Q: The target is a type III secretion system chaperone from Burkholderia ubonensis.

Target sequence: MVTSEQLSNIIASIGPQIDDVVRIFQGNESKWTVQFSDIDIDIEFDEAEERLHFSTVVGPLLEWRKTEILELLLTYSLLHKETGGVRMAMTSVGGDVVQLFDVMVSRIDPGMLTEILSRLVENTKIWQAFFSAADLSATNTAPQLMLNNWFRI

Starting minibinder: ERVLFQRSLWKEVARELGEDPDEAIEKARGDAIGYMLEIHKRAAEHAGMTLAEYARAKGARVRASDSDEEIVDKIAEHHARQQ

A: Every structure and outcome here is a computed prediction, with no affinity measured.

Q: Round 1 changes binder arginine 7 to leucine. Arg7 hydrogen-bonds to the backbone of target Gly15, Ile18, Asp19 and Val21, and pairs backbones with Val22. Is predicted binding up, down or flat?

A: Down. Leu7 still pairs with and touches Val22, but its hydrocarbon side chain cannot make the other four hydrogen bonds, which probably explains the loss.

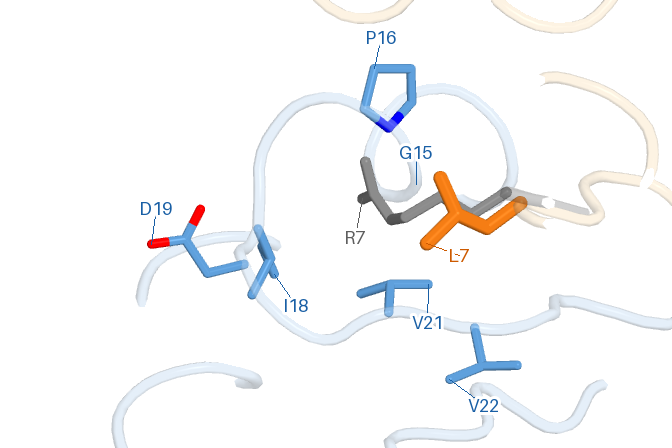
Arginine 7 to leucine near target Gly15, Ile18, Asp19, Val21 and Val22, with the old side chain gray, the new orange and target residues blue. Here and below, any dashes link polar atoms that lie close in one sampled model; the text follows the consensus of the predictions, so the two can differ.

Q: Round 2 changes alanine 28 to arginine, in the binder's second helix, where it touches target Pro16. How does it fare against the running best?

A: It is predicted to fare worse. Arg28 finds no lasting partner, and binder Ala80 loses target Arg23. A long, charged side chain may suit the nonpolar proline ring poorly.

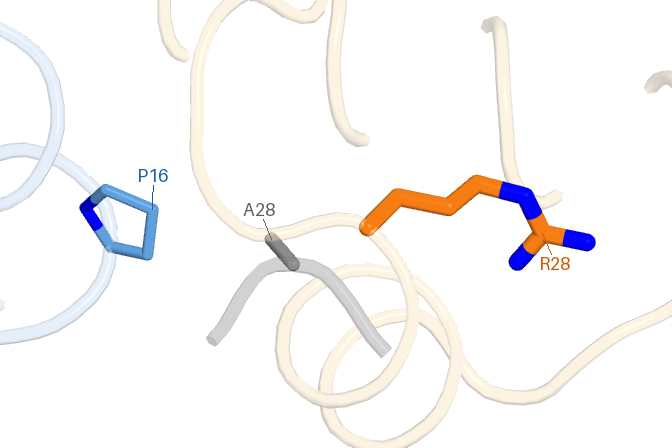
Alanine 28 to arginine, with target Pro16.

Q: Round 3 changes phenylalanine 5 to glutamine. On the binder's strand, Phe5 nestles against target Gly15, Pro16, Val21, Val22 and Ile24, pairing backbones with Ile24. What happens to predicted affinity?

A: It drops sharply, and the binder can no longer be placed reliably. The ring probably anchors it in a hydrophobic pocket that polar glutamine fills badly.

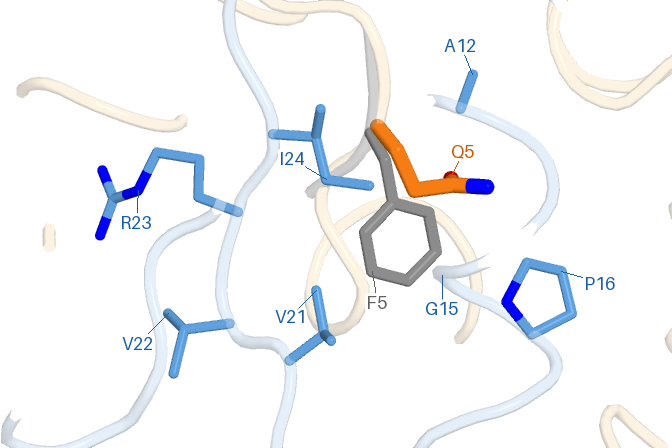
Phenylalanine 5 to glutamine, with target Gly15, Pro16, Val21, Val22 and Ile24.

Q: Round 4 changes isoleucine 33 to tryptophan, in the binder's third helix, against target Asn9 and Ala12. Does that damage binding?

A: It doesn't; predicted binding is stable. Trp33 makes no consistent contact, so the isoleucine's packing seems dispensable here.

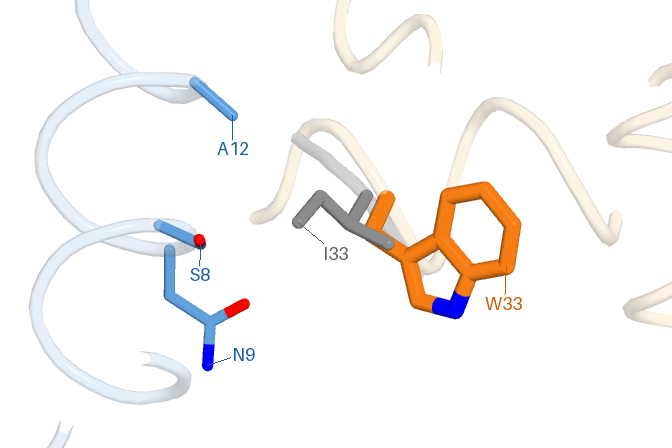
Isoleucine 33 to tryptophan, with target Ser8, Asn9 and Ala12.

Q: Round 5 changes leucine 4 to methionine. This binder strand residue touches target Ser8, Ala12, Ile24 and Gln26, and pairs backbones with Ile24. Does binding rise?

A: No, the prediction stays flat. Met4 keeps all of that and also reaches target Trp32. One flexible hydrophobic side chain apparently substitutes for another.

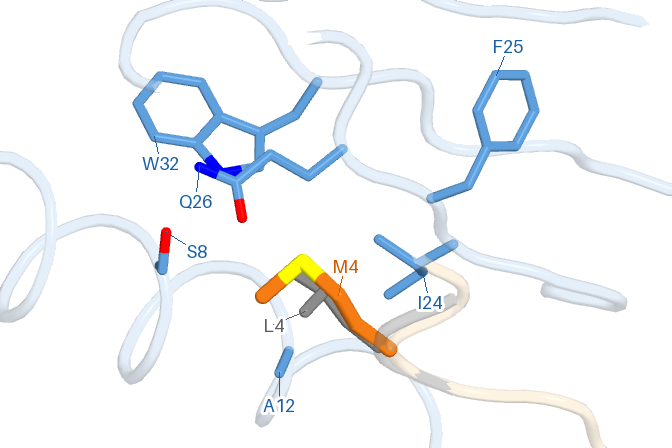
Leucine 4 to methionine, with target Ser8, Ala12, Ile24, Gln26 and Trp32.

Q: Round 6 changes arginine 2 to isoleucine, where the binder's strand makes a backbone hydrogen bond with target Gln26. What's that likely to do to binding?

A: Next to nothing, by the prediction. Ile2 keeps the bond, which needs no particular side chain.

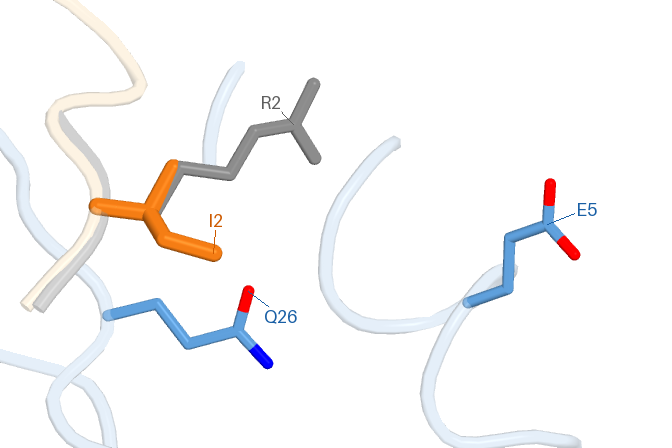
Arginine 2 to isoleucine, with target Glu5 and Gln26.

Q: Round 7 changes arginine 7 to glycine, at the start of the binder's first helix, where Arg7 bonds to the target backbone from Gly15 to Val22. Up, down or flat?

A: Far down in the prediction, with no dependable binding position. Glycine gives up the side-chain hydrogen bonds, as leucine does, but also loses side-chain packing and loosens the backbone, which may explain the larger fall.

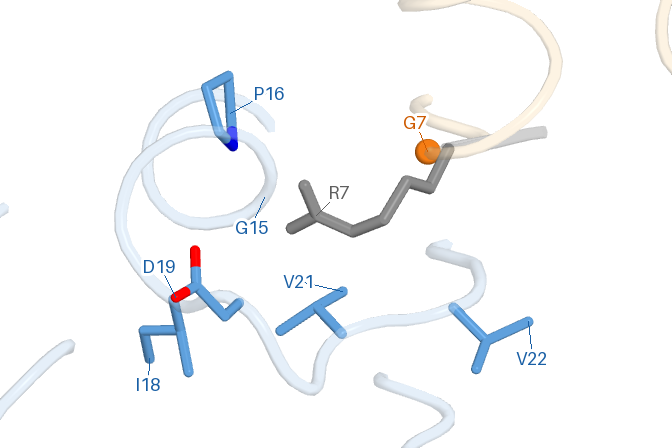
Arginine 7 to glycine, with target Gly15, Ile18, Asp19, Val21 and Val22.

Q: Round 8 changes binder arginine 2 to tyrosine, at the backbone link to target Gln26. How does this variant compare?

A: It is predicted to fare about equally. The link persists, and the aromatic ring picks up no contact.

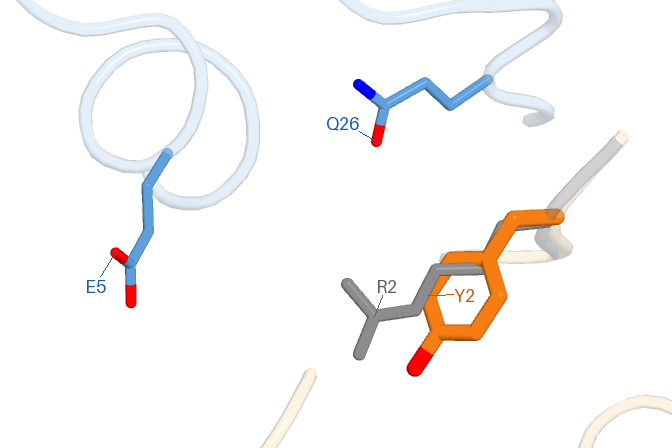
Arginine 2 to tyrosine, with target Glu5 and Gln26.

Q: Round 9 changes alanine 32 to asparagine. From the binder's third helix, Ala32 rests on target Ala12 and Pro16. What does that do to affinity?

A: It leaves predicted affinity alone. Asn32 trades the packing for a hydrogen bond to the backbone of Ala12, seemingly an even exchange.

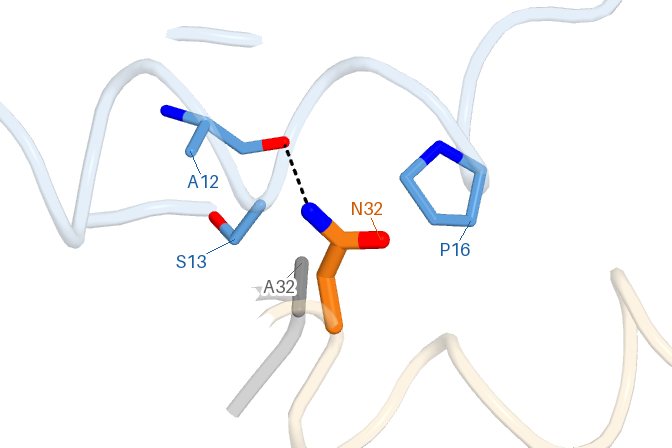
Alanine 32 to asparagine, with target Ala12, Ser13 and Pro16.

Q: Round 10 changes binder arginine 2 to glutamine, again opposite target Gln26. Does binding suffer?

A: It doesn't; the prediction holds steady, as does the backbone bond. Aliphatic, aromatic and neutral polar side chains all seem acceptable here in the starting design, which remains the running best.

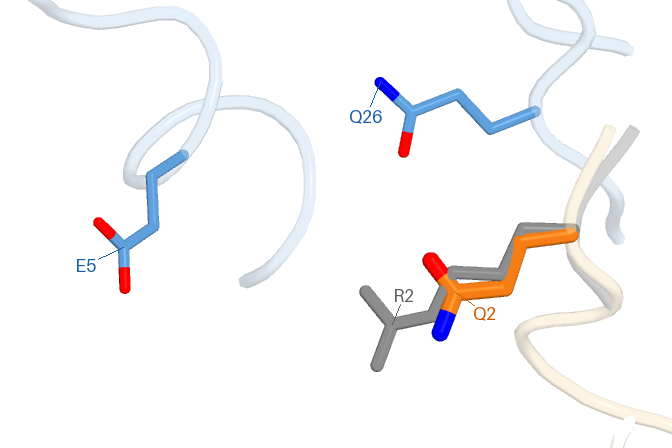
Arginine 2 to glutamine, with target Glu5 and Gln26.

Q: Round 11 changes binder alanine 32 to glutamate, where it meets target Ala12 and Pro16. Does binding rise?

A: Yes, predicted binding rises, and the mutation is carried forward. Glu32 keeps both contacts and adds target Ser13. No salt bridge appears, so broader coverage of the target's helix may be what helps.

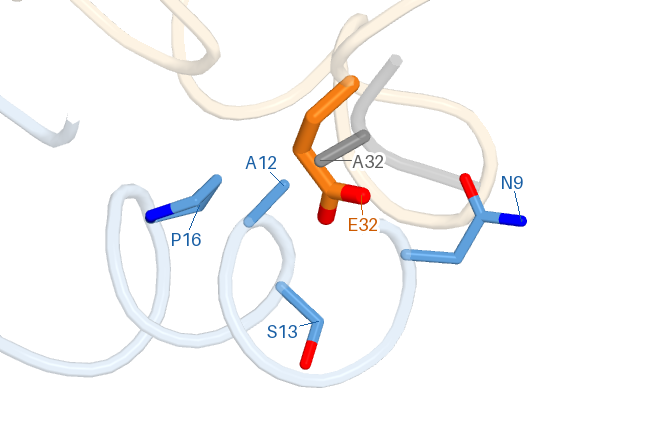
Alanine 32 to glutamate, with target Ala12, Ser13 and Pro16.

Q: Round 12 changes valine 3 to glutamine. This binder strand residue only grazes target Arg23, Ile24 and Phe25. What's the likely effect?

A: It likely enhances binding greatly, and joins Glu32 in the running best. Gln3 hydrogen-bonds to Arg23, although binder Leu4 loses touch with target Gln26. A longer, polar side chain apparently engages an arginine that valine cannot bond with.

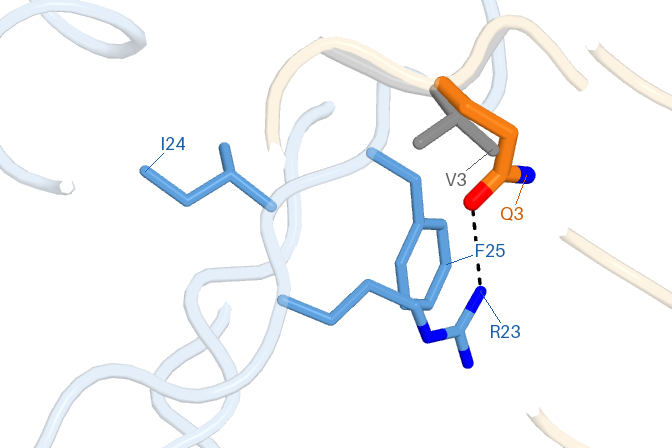
Valine 3 to glutamine, with target Arg23, Ile24 and Phe25.

Q: Round 13 changes binder glutamate 32 to lysine, where it covers target Ala12, Ser13 and Pro16. Up, down or flat?

A: Steeply down, as modelled. Lys32 holds no contact. Binder Ile33 leaves target Ser8 and Ala12, and binder Arg2 loses a hydrogen bond to Gln26, while binder Leu4 and Arg29 gain some packing. Since alanine, asparagine and glutamate all work, positive charge or extra length may be the trouble.

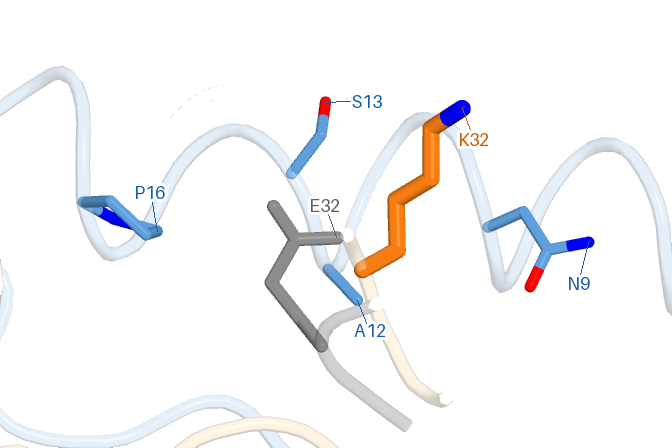
Glutamate 32 to lysine, with target Ala12, Ser13 and Pro16.

Q: Round 14 changes glutamine 6 to aspartate, where the binder's strand lies against target Arg23. How does it fare against the running best?

A: Better in the prediction, so Asp6 is kept alongside Gln3 and Glu32. It still touches Arg23, as binder Phe5 now does, while binder Glu1 loses its salt bridge to that arginine. Negative charge near Arg23 plausibly helps, though Asp6 shows no salt bridge itself.

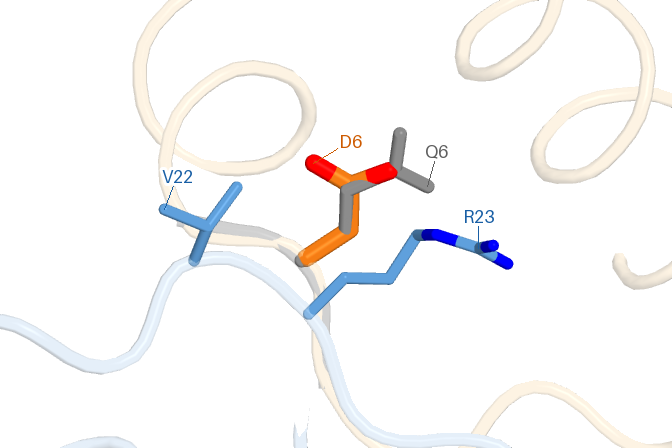
Glutamine 6 to aspartate, with target Val22 and Arg23.

Q: Round 15 changes arginine 29 to asparagine. In the running best, this binder loop residue lies on target Pro16 and hydrogen-bonds to its backbone and to Gln17. What happens to affinity?

A: Predicted affinity is greatly reduced. Asn29 keeps none of those contacts, probably because it is too short. Binder Phe5 also leaves target Arg23, and regaining Glu1's salt bridge and Leu4's contact with Gln26 does not compensate.

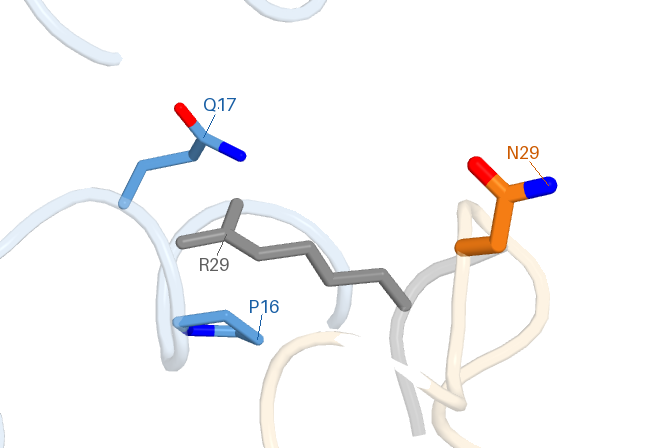
Arginine 29 to asparagine, with target Pro16 and Gln17.

Q: Round 16 changes binder arginine 2 to glutamate. Beyond its backbone bond, Arg2 now forms a salt bridge with target Glu5, and touches and hydrogen-bonds to Gln26. Is binding damaged?

A: It is; predicted binding suffers badly. Glu2 retains only the backbone bond, and contacts shift elsewhere, with binder Arg29 losing its bond to target Gln17. Repulsion from Glu5 would explain why the neutral replacements are tolerated and this one is not, though those come from a design without the salt bridge.

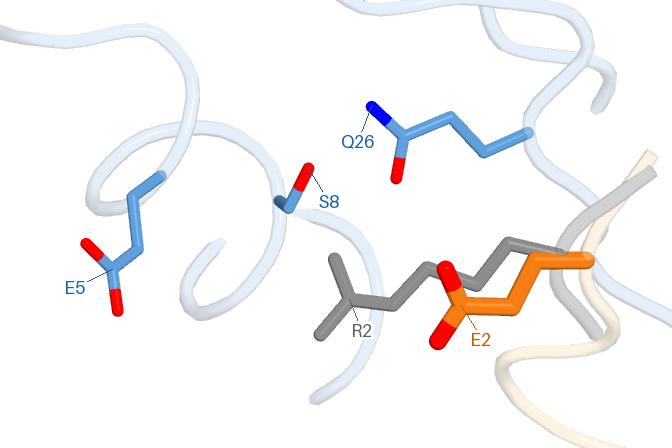
Arginine 2 to glutamate, with target Glu5, Ser8 and Gln26.

Q: Round 17 changes binder leucine 4 to isoleucine. Leu4 sits against target Ser8, Ala12 and Ile24, pairing backbones with Ile24. Does binding rise?

A: No, it is predicted to fall a long way. Ile4 keeps the same partners, but binder Gln3 and Phe5 lose target Arg23, and binder Arg29 loses its bond to Gln17. The local contacts don't explain this. Perhaps branching next to the backbone, which leucine and methionine lack, nudges the strand out of position.

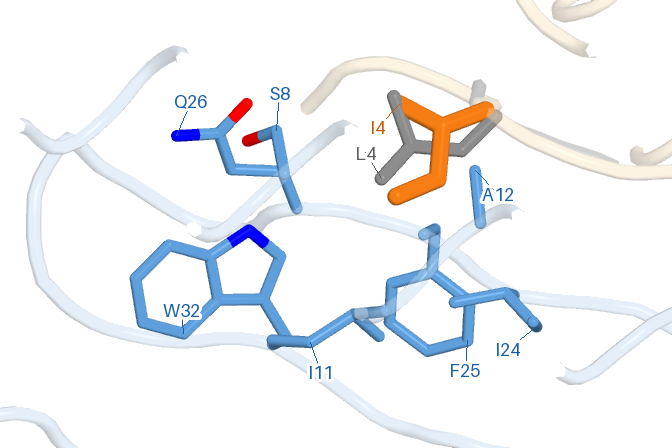
Leucine 4 to isoleucine, with target Ser8, Ala12 and Ile24.

Q: Round 18 changes alanine 80 to tryptophan, in the binder's fifth helix, where it touches target Arg23. What's that likely to do?

A: Likely nothing to binding, so it is not kept. Trp80 touches Arg23 and also target Gln35, and binder Arg7 gains packing on Val22. There seems to be room for bulk here, but little reward.

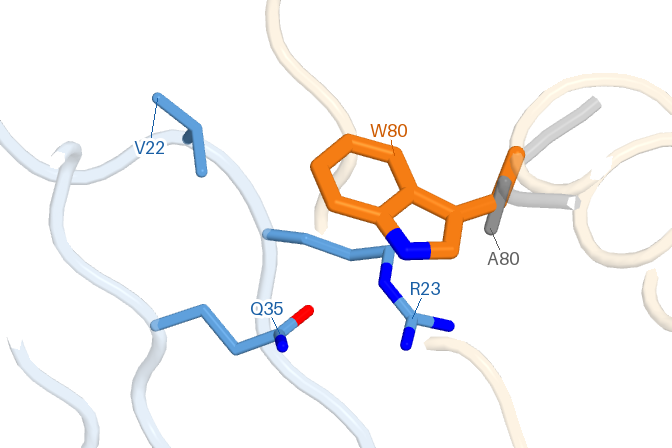
Alanine 80 to tryptophan, with target Val22, Arg23 and Gln35.

Q: Which design is best overall?

A: The one from round 14, combining valine 3 to glutamine, glutamine 6 to aspartate and alanine 32 to glutamate. It is predicted to bind far better than the start, with a confidently modelled interface.

Final sequence: ERQLFDRSLWKEVARELGEDPDEAIEKARGDEIGYMLEIHKRAAEHAGMTLAEYARAKGARVRASDSDEEIVDKIAEHHARQQ

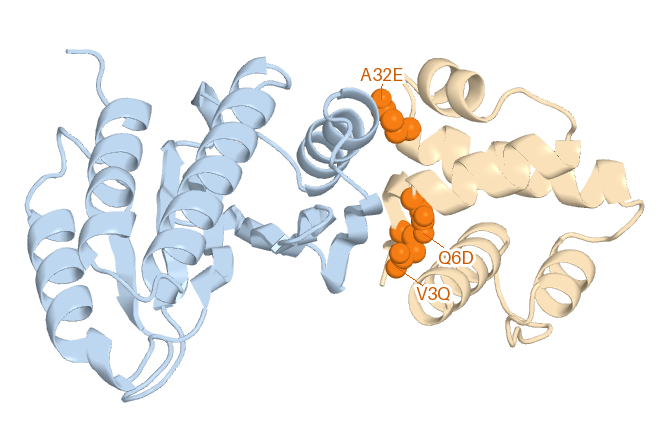
The whole final complex, with the target pale blue, the binder pale orange and side chains that differ from the start as orange spheres.

Q: What does this target want from a binder?

A: The predictions favor a strand that pairs with the target backbone at Val22, Ile24 and Gln26. It should carry leucine, or possibly methionine, at position 4 and phenylalanine at 5 for the hydrophobic surface around target Ile24. Glutamine at 3 and aspartate at 6 suit target Arg23.

They also favor long hydrogen-bond donors: binder Arg7 for the target backbone from Gly15 to Val21, and Arg29 for Pro16 and Gln17. Glutamate at 32 covers the target's helix, and arginine at 2 meets Glu5 in the final design. Positions 33 and 80 accept tryptophan without benefit.

The predictions argue against replacing Phe5 with a polar residue, shortening Arg7 or Arg29, and placing glutamate at 2, isoleucine at 4, arginine at 28 or lysine at 32.